A methionine sits midway along an exposed strand of the target, nucleoside triphosphate pyrophosphatase from the Patescibacteria group, with helices flanking the site. All structures and binding outcomes here are computational estimates, and none has been measured.

Target sequence: MSRVVNLEVMEVILASDSPRRKQLLGWLVPEFKAVSHQVDEEAVEADNPEELAGQLAIDKAMSVLVPAEGIVIGSDLIVATKDMIVSKPKDLVQAREYLQKLSGKTHLVYCGVAVAAKDKVLMSVARSRVTMKNYDEKIIDQYIKQFEVLDKGGAYAIQFELPGYGSLVEKFDGGITTIIGLPLDYLVNLLKEFGVVVNPDWPKRCKIETGYEY

Starting 65-residue minibinder: MKDENGNEIREKIKPYPNGIPVYAITAYYPNGELLFQLIPLVRDGKVVPEQEALDEFFEVLRRLQ

The predicted pose of the binder on its target:
């Protein structure tokens, strides 16, 4: 028996102004608001990248939550090598250094996702291993010139594709929505706990938009 | 504490908005990776009692497995 009996449509709010996160959430729910979060991300501490991604997702959702208004979704993506978190670069020199560091290697992407309402918060962290192509300085120069990289951890986004070359990403495991920044397969499980009905065809939409099959 | 599937369950008291202490309850897979975290907040103007939080946590854990 379905649990759809409950029945007031809760307002869905995304604590992000990221265009990609807005697009992804739109595959799941027909209507939502997007609201900028108020989190000082550099002030948040955690023991490791997984815990940090989860805590930032929670903090973003909680920074937007107004208890009488529904549920808030927060998310955070962290790029990490075995040695370090690869943060947003401070300038293009650092962006180049990060892209050189990642070239031809495999790193981890953690994407925390949280759903907060007046009575509870749920959080999970999705994980993907990402292997970068063996790109050179010419490719890095084209990439930095064509795309905004300073607001991206690791100085890249899988959706950025150079003409004639494609993405800097060679392959990955895990889900593409994790790497883009809102892990929909994890988010669906959290939203169910709040009684939110989602579009069950989101994997088909994902395949149309990205080529990736869930 | 561990459940019957070998997942580790940890509780931590956190200060959440307005400084109200709440119970953050986290499940970890046997390999140590995070499964999920539940933070019960305020219901009917009152902090959720620990046992009620644990009961809900285990229901969510069951559904995720």
């Amino acid at each position: 028996m379905s649990r759809v009996v409950n029945l007031e449509v809760m307002e869905v709010i995304l604590a992000s102004d990221s265009p990609r996160r807005k697009q992804l959430l739109g595959w799941l729910v027909p209507e939502f608001k997007a609201v900028s979060h108020q989190v000082d991300e550099e002030a948040v501490e955690a023991d490791n990248p997984e815990e940090l991604a989860g805590q930032l997702a929670i903090d973003k959702a909680m920074s937007v939550l107004v208890p009488a208004e529904g549920i808030v979704i927060g998310s955070d993506l962290i790029v990490a090598t075995k040695d370090m978190i690869v943060s947003k670069p401070k300038d293009l020199v650092q962006a180049r250094e990060y892209l050189q560091k990642l070239s031809g290697k495999t790193h981890l992407v953690y994407c925390g996702v949280a759903v907060a309402a007046k009575d509870k918060v749920l959080m999970s962290v999705a994980r993907s291993r990402v292997t970068m192509k063996n790109y050179d300085e010419k490719i890095i120069d084209q990439y930095i010139k064509q795309f905004e990289v300073l607001d991206k951890g690791g100085a890249y986004a899988i959706q950025f594709e150079l003409p004639g070359y494609g993405s800097l990403v060679e392959k990955f495991d895990g889900g593409i929505t994790t790497i883009i920044g809102l892990p929909l397969d994890y988010l669906v499980n959290l939203l169910k706990e709040f009684g939110v009905v989602v579009n069950p065809d989101w994997p088909k939409r994902c395949k149309i938009e990205t080529g990736y099959e869930y | 504490m561990k459940d019957e599937n070998g997942n580790e369950i940890r509780e931590k008291i956190k200060p959440y908005p307005n400084g109200i202490p709440v119970y953050a309850i986290t499940a970890y897979y046997p390999n140590g990776e995070l499964l999920f975290q539940l933070i019960p907040l305020v219901r009917d103007g009152k902090v959720v009692p620990e046992q009620e939080a644990l009961d809900e946590f285990f229901e969510v854990l069951r559904r995720l497995q």

Each candidate carries replacements in the binder and is compared with the reference, the best design so far.

What follows from V42Y/V60K, where loop residue Val42 grazes target Lys118 and Asp119, and helix residue Val60 rests against target Glu193?

Result: Predicted affinity is far lower, and no reliable pose emerges. Either larger side chain may crowd the interface.

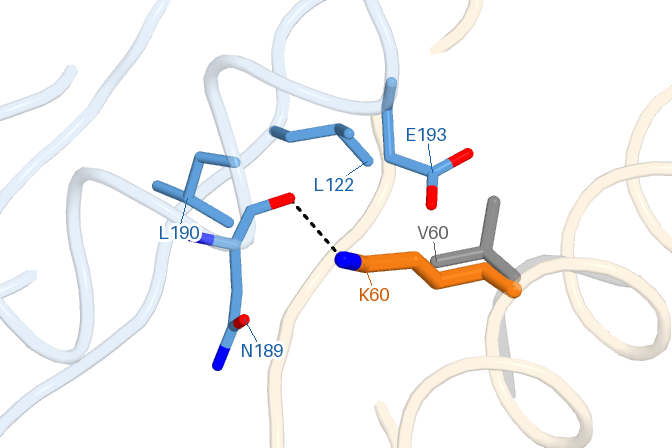
V60K near target Leu122, Asn189, Leu190 and Glu193, with the old side chain gray, the new orange and the target's residues blue. Here and below, any dashes link polar atoms that lie close in one sampled model; some don't hold up in repeat predictions, and the text doesn't count them.

How does V42I/V60A fare at those same contacts?

Result: It ranks worse. Both positions keep their partners, while binder Leu38 leaves target Lys120 and binder Phe36 meets target Leu190. Alanine may fill the space less well.

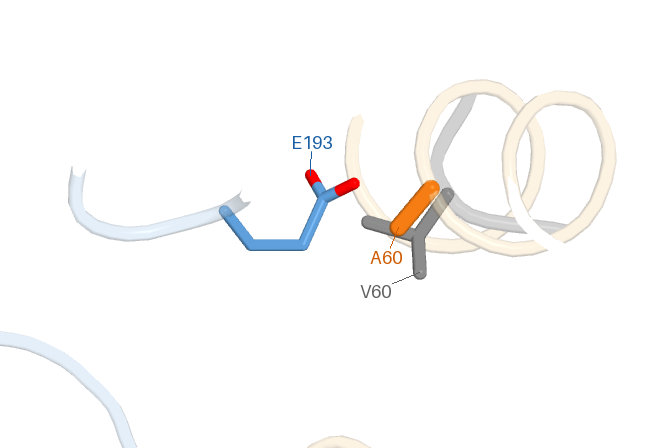
V60A beside target Glu193.

What about Q37L/R43A, where strand residue Gln37 pairs backbones with target Met123 and loop residue Arg43 leans on target Asp119?

Result: This is a predicted loss. Leu37 preserves the pairing, but Ala43 has no lasting contact, and binder Tyr28 loses its hydrogen bond to target Glu51. Either missing contact could contribute.

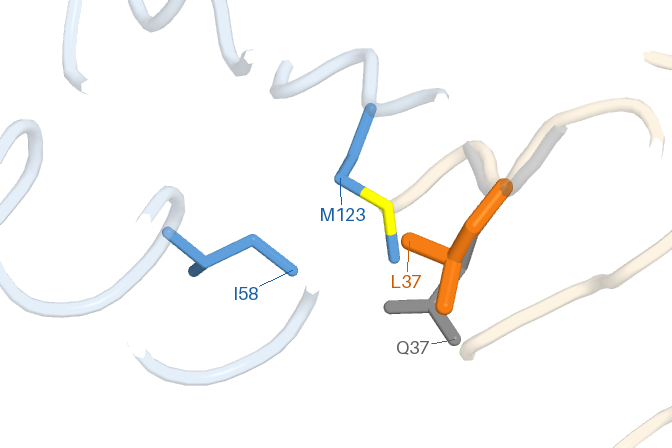
Q37L with target Ile58 and Met123.

What does G32K/R43S do, given that strand residue Gly32 brushes target Glu50 and Arg43 meets target Asp119?

Result: It ranks far worse, with no dependable placement. Losing glycine's backbone freedom or arginine's reach might be responsible.

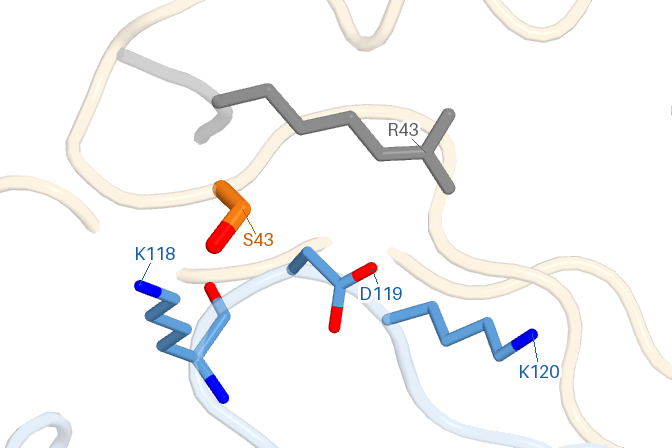
R43S, overlaid on the earlier pose, with target Lys118, Asp119 and Lys120.

Strand residue Leu34 lies against target Glu50, Met123 and Ser124, and helix residue Arg63 forms a salt bridge with target Glu193. How does L34Y/R63N compare?

Result: The predicted loss is large and the pose uncertain. Neutral asparagine cannot keep the salt bridge, though tyrosine's bulk may also matter.

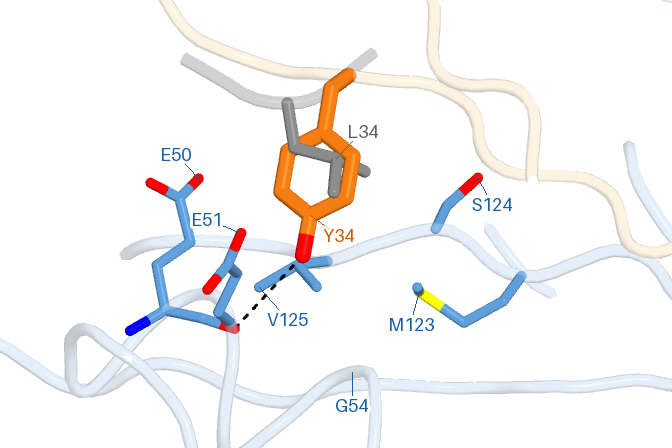
L34Y among target Glu50, Glu51, Met123, Ser124 and Val125.

Strand residue Ile39 touches target Ile58, while loop residue Leu41 nestles among target Met62 and Lys118 through Val121. What happens with I39Y/L41A?

Result: It is expected to reduce affinity sharply. Backbone hydrogen bonds survive and Tyr39 contacts target Ile58 and Val121, but Ala41 reaches only target Asp119. Lost hydrophobic packing is a plausible cause.

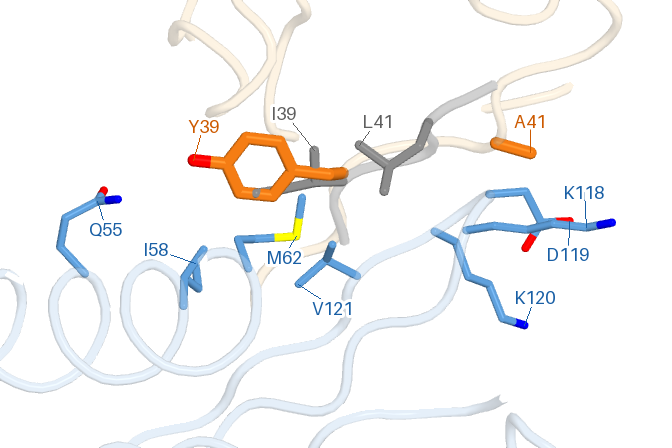
I39Y/L41A with target Ile58, Met62, Asp119 and Val121.

What comes of L35P/Q37A, where the backbones of Leu35 and Gln37 hydrogen-bond to target Ser124 and Met123, respectively?

Result: The candidate ranks far worse and cannot be placed reliably. Proline lacks an amide hydrogen and restricts the backbone, so it may disrupt strand pairing.

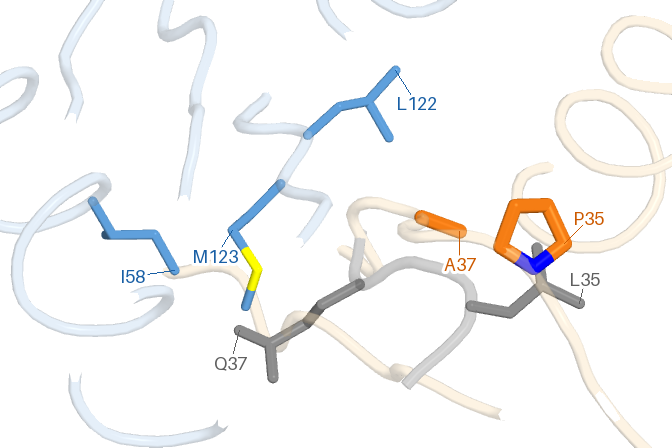
L35P/Q37A, overlaid on the earlier pose, with target Ile58, Leu122 and Met123.

Along that strand, Leu34 contacts target Glu50, Met123 and Ser124, and Phe36 covers target Leu122. How does L34I/F36L fare?

Result: Predicted affinity is higher, and this becomes the reference. Ile34 lies against target Glu50, Glu51 and Val125 and adds a backbone hydrogen bond to target Arg127. Leu36 makes only glancing contacts, while binder Val60 reaches target Leu122. Isoleucine's preference for strands may help, although neither replacement is tested alone.

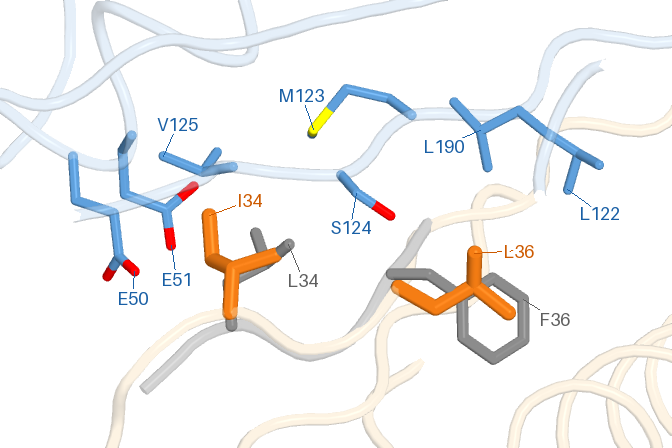
L34I/F36L with target Glu50, Glu51, Leu122 and Val125.

On another strand, Tyr16 touches target Ile58 and hydrogen-bonds to target Gln55 and Asp59, while Leu35 still bonds to target Ser124. What does Y16N/L35F do?

Result: It ranks better, and both replacements are carried forward. Asn16 meets target Met62, and Phe35 settles against target Leu122 and Leu190. The pose shifts, bringing binder Pro17 onto target Ile58 and Asp59 and breaking binder Glu33's salt bridge with target Arg127.

The strand pairing also slips by one residue: binder Ile34, Leu36 and Leu38 now pair with target Val125, Met123 and Val121. An aromatic ring against the leucines and less bulk at position 16 may together favor this alignment.

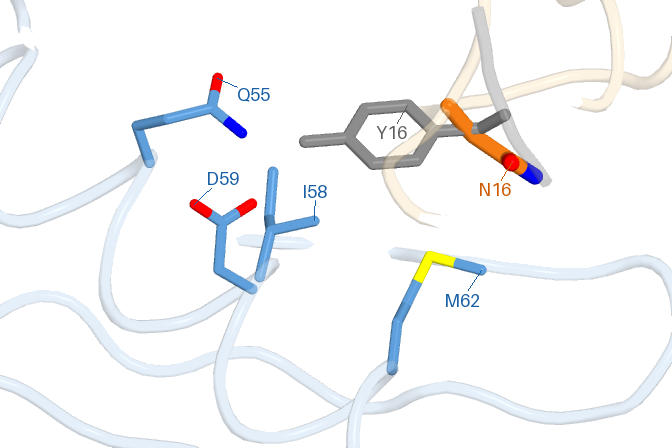
Y16N with target Gln55, Ile58, Asp59 and Met62.

What about K14L/L38A, where strand residue Lys14 skims target Gln55 and Leu38 both pairs with and rests against target Val121?

Result: Predicted affinity is about the same, so the reference stays. Leu14 has no persistent contact, and Ala38 retains just the backbone bond, suggesting that neither original side chain is essential.

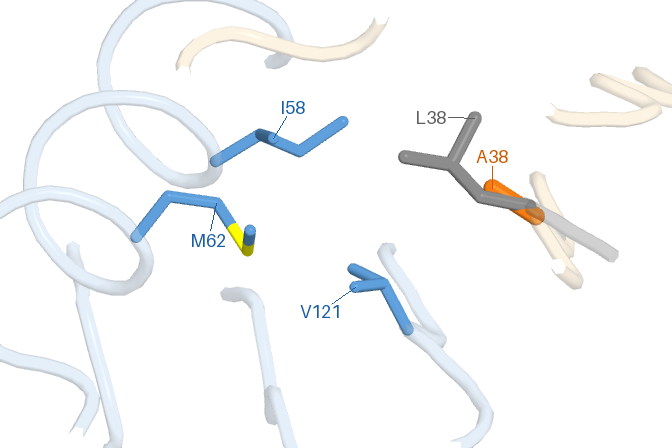
L38A with target Ile58, Met62 and Val121.

Ile34 contacts target Glu50, Glu51 and Val125, and helix residue Leu64 touches target Asn189. How does I34L/L64V compare?

Result: It is far inferior by the score. Leu34 trades target Glu51 for Met123, and Val64 keeps its partner. The earlier pairing of binder Gln37 with target Met123 returns, and binder Asn16 and Pro17 lose contacts. That reversal may explain the loss.

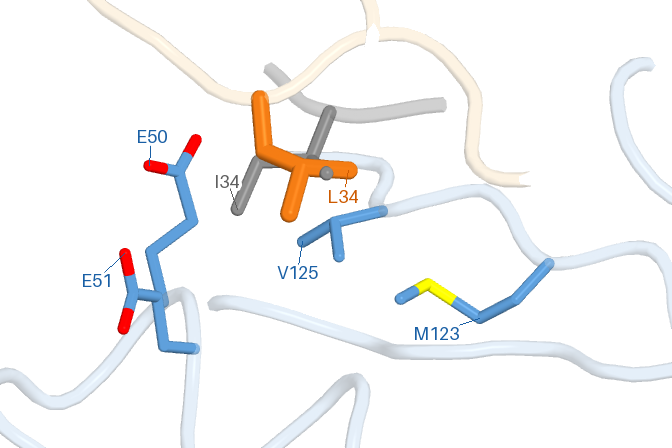
I34L with target Glu50, Glu51, Met123 and Val125.

What follows from P40L/L64V, with strand residue Pro40 against target Asp119 and Leu64 against target Asn189?

Result: Predicted affinity is far lower. Leu40 only brushes target Asp119 and Lys120, Val64 keeps its partner, and the pose shifts at the expense of binder Asn16 and Pro17. Both candidates containing L64V shift, casting suspicion on valine, a poorer helix former, without isolating it.

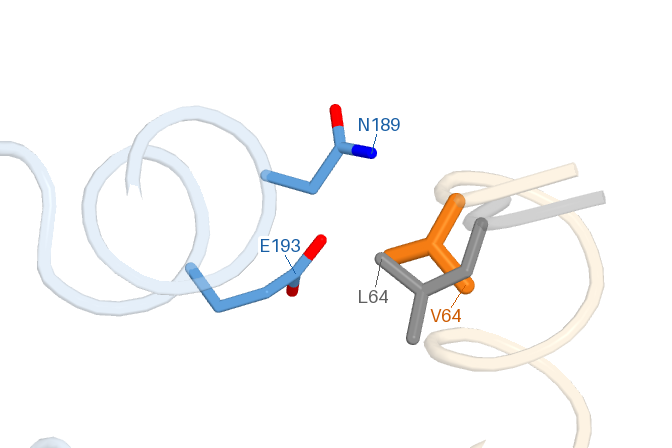
L64V with target Asn189 and Glu193.

Loop residue Asn31 makes a backbone hydrogen bond to target Arg127, and Leu64 meets target Asn189. What happens with N31Q/L64K?

Result: A large predicted loss follows, without a trustworthy pose to explain it. A preference for leucine at position 64 would fit this and both valine candidates.

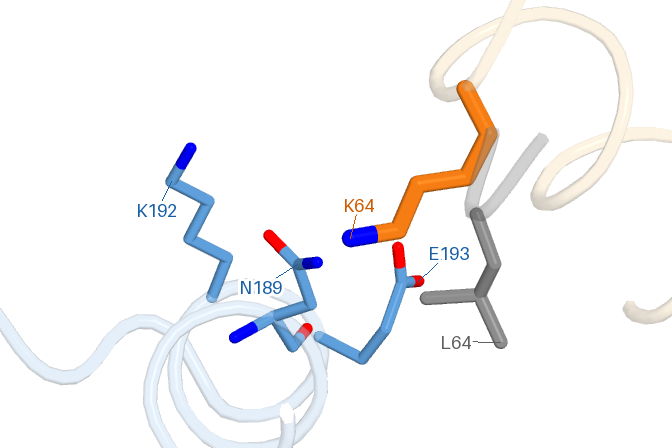
L64K, overlaid on the earlier pose, with target Asn189, Lys192 and Glu193.

How does R43N/R63F fare, given that Arg43 now grazes target Asp119 and Arg63 bridges to target Glu193?

Result: It ranks far worse. Asn43 has no steady partner, Phe63 lies against target Lys192 and Glu193, and the pose moves. Packing probably cannot substitute for the charge pair, consistent with the earlier candidate containing R63N.

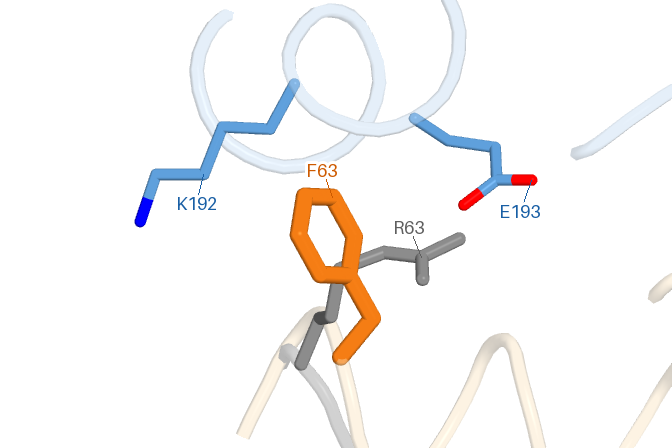
R63F with target Lys192 and Glu193, the old binder overlaid on the new pose.

What does I34F/L38Q do, with Ile34 against target Glu50, Glu51 and Val125, and Leu38 against target Val121?

Result: The ranking is essentially unchanged, and the reference stands. Both positions keep their packing and backbone bonds, and Phe34 adds target Met123. Preserved pairing may explain the tolerance.

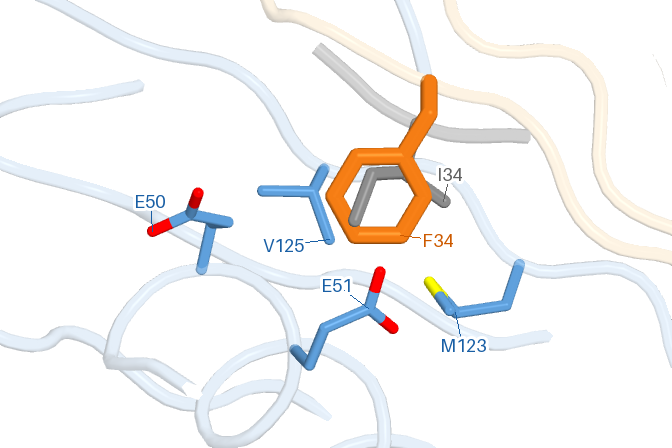
I34F with target Glu50, Glu51, Met123 and Val125.

Leu36 sits against target Ile58 and Met123, and Leu38 against target Val121. What comes of L36R/L38D?

Result: It is expected to reduce affinity greatly. Arg36 keeps those contacts and hydrogen-bonds to target Gln55, while Asp38 retains only its backbone bond. Since alanine and glutamine appear tolerated at 38, the likelier cost is placing charges against a hydrophobic surface.

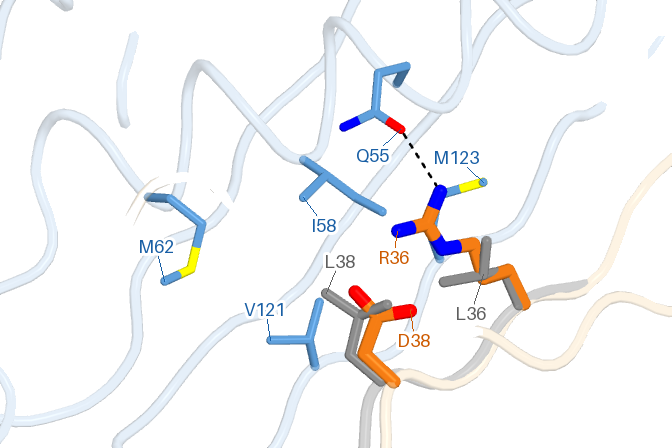
L36R/L38D with target Gln55, Ile58, Met62, Val121 and Met123.

The best design overall carries Y16N/L34I/L35F/F36L. It ranks far better than the start, and its predicted interface is confident.

Final sequence: MKDENGNEIREKIKPNPNGIPVYAITAYYPNGEIFLQLIPLVRDGKVVPEQEALDEFFEVLRRLQ

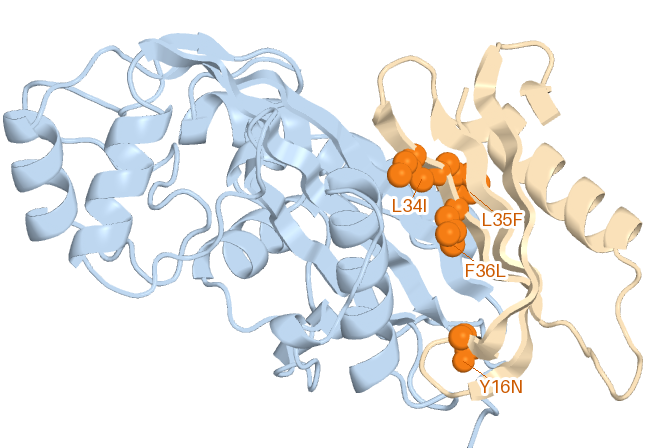
The final complex, with the target pale blue, the binder pale orange and side chains that differ from the start as orange spheres.

The predictions favor a binder strand whose positions 34, 36 and 38 pair with target Val125, Met123 and Val121. Isoleucine or phenylalanine suits 34, phenylalanine at 35 covers target Leu122 and Leu190, and leucine at 36 meets target Ile58 and Met123. Position 38 accepts several uncharged side chains. On one flank, compact Asn16 and Pro17 fit against the target helix bearing Ile58 and Met62. On the other, the predictions favor keeping binder Val60 and positively charged Arg63 at target Glu193, and binder Leu64 at target Asn189.

Because replacements come in pairs, individual preferences remain inferences. With that caution, the predictions argue against proline in the middle of the pairing strand, charges at 36 and 38, removing the Arg63 salt bridge and replacing Val60 or Leu64.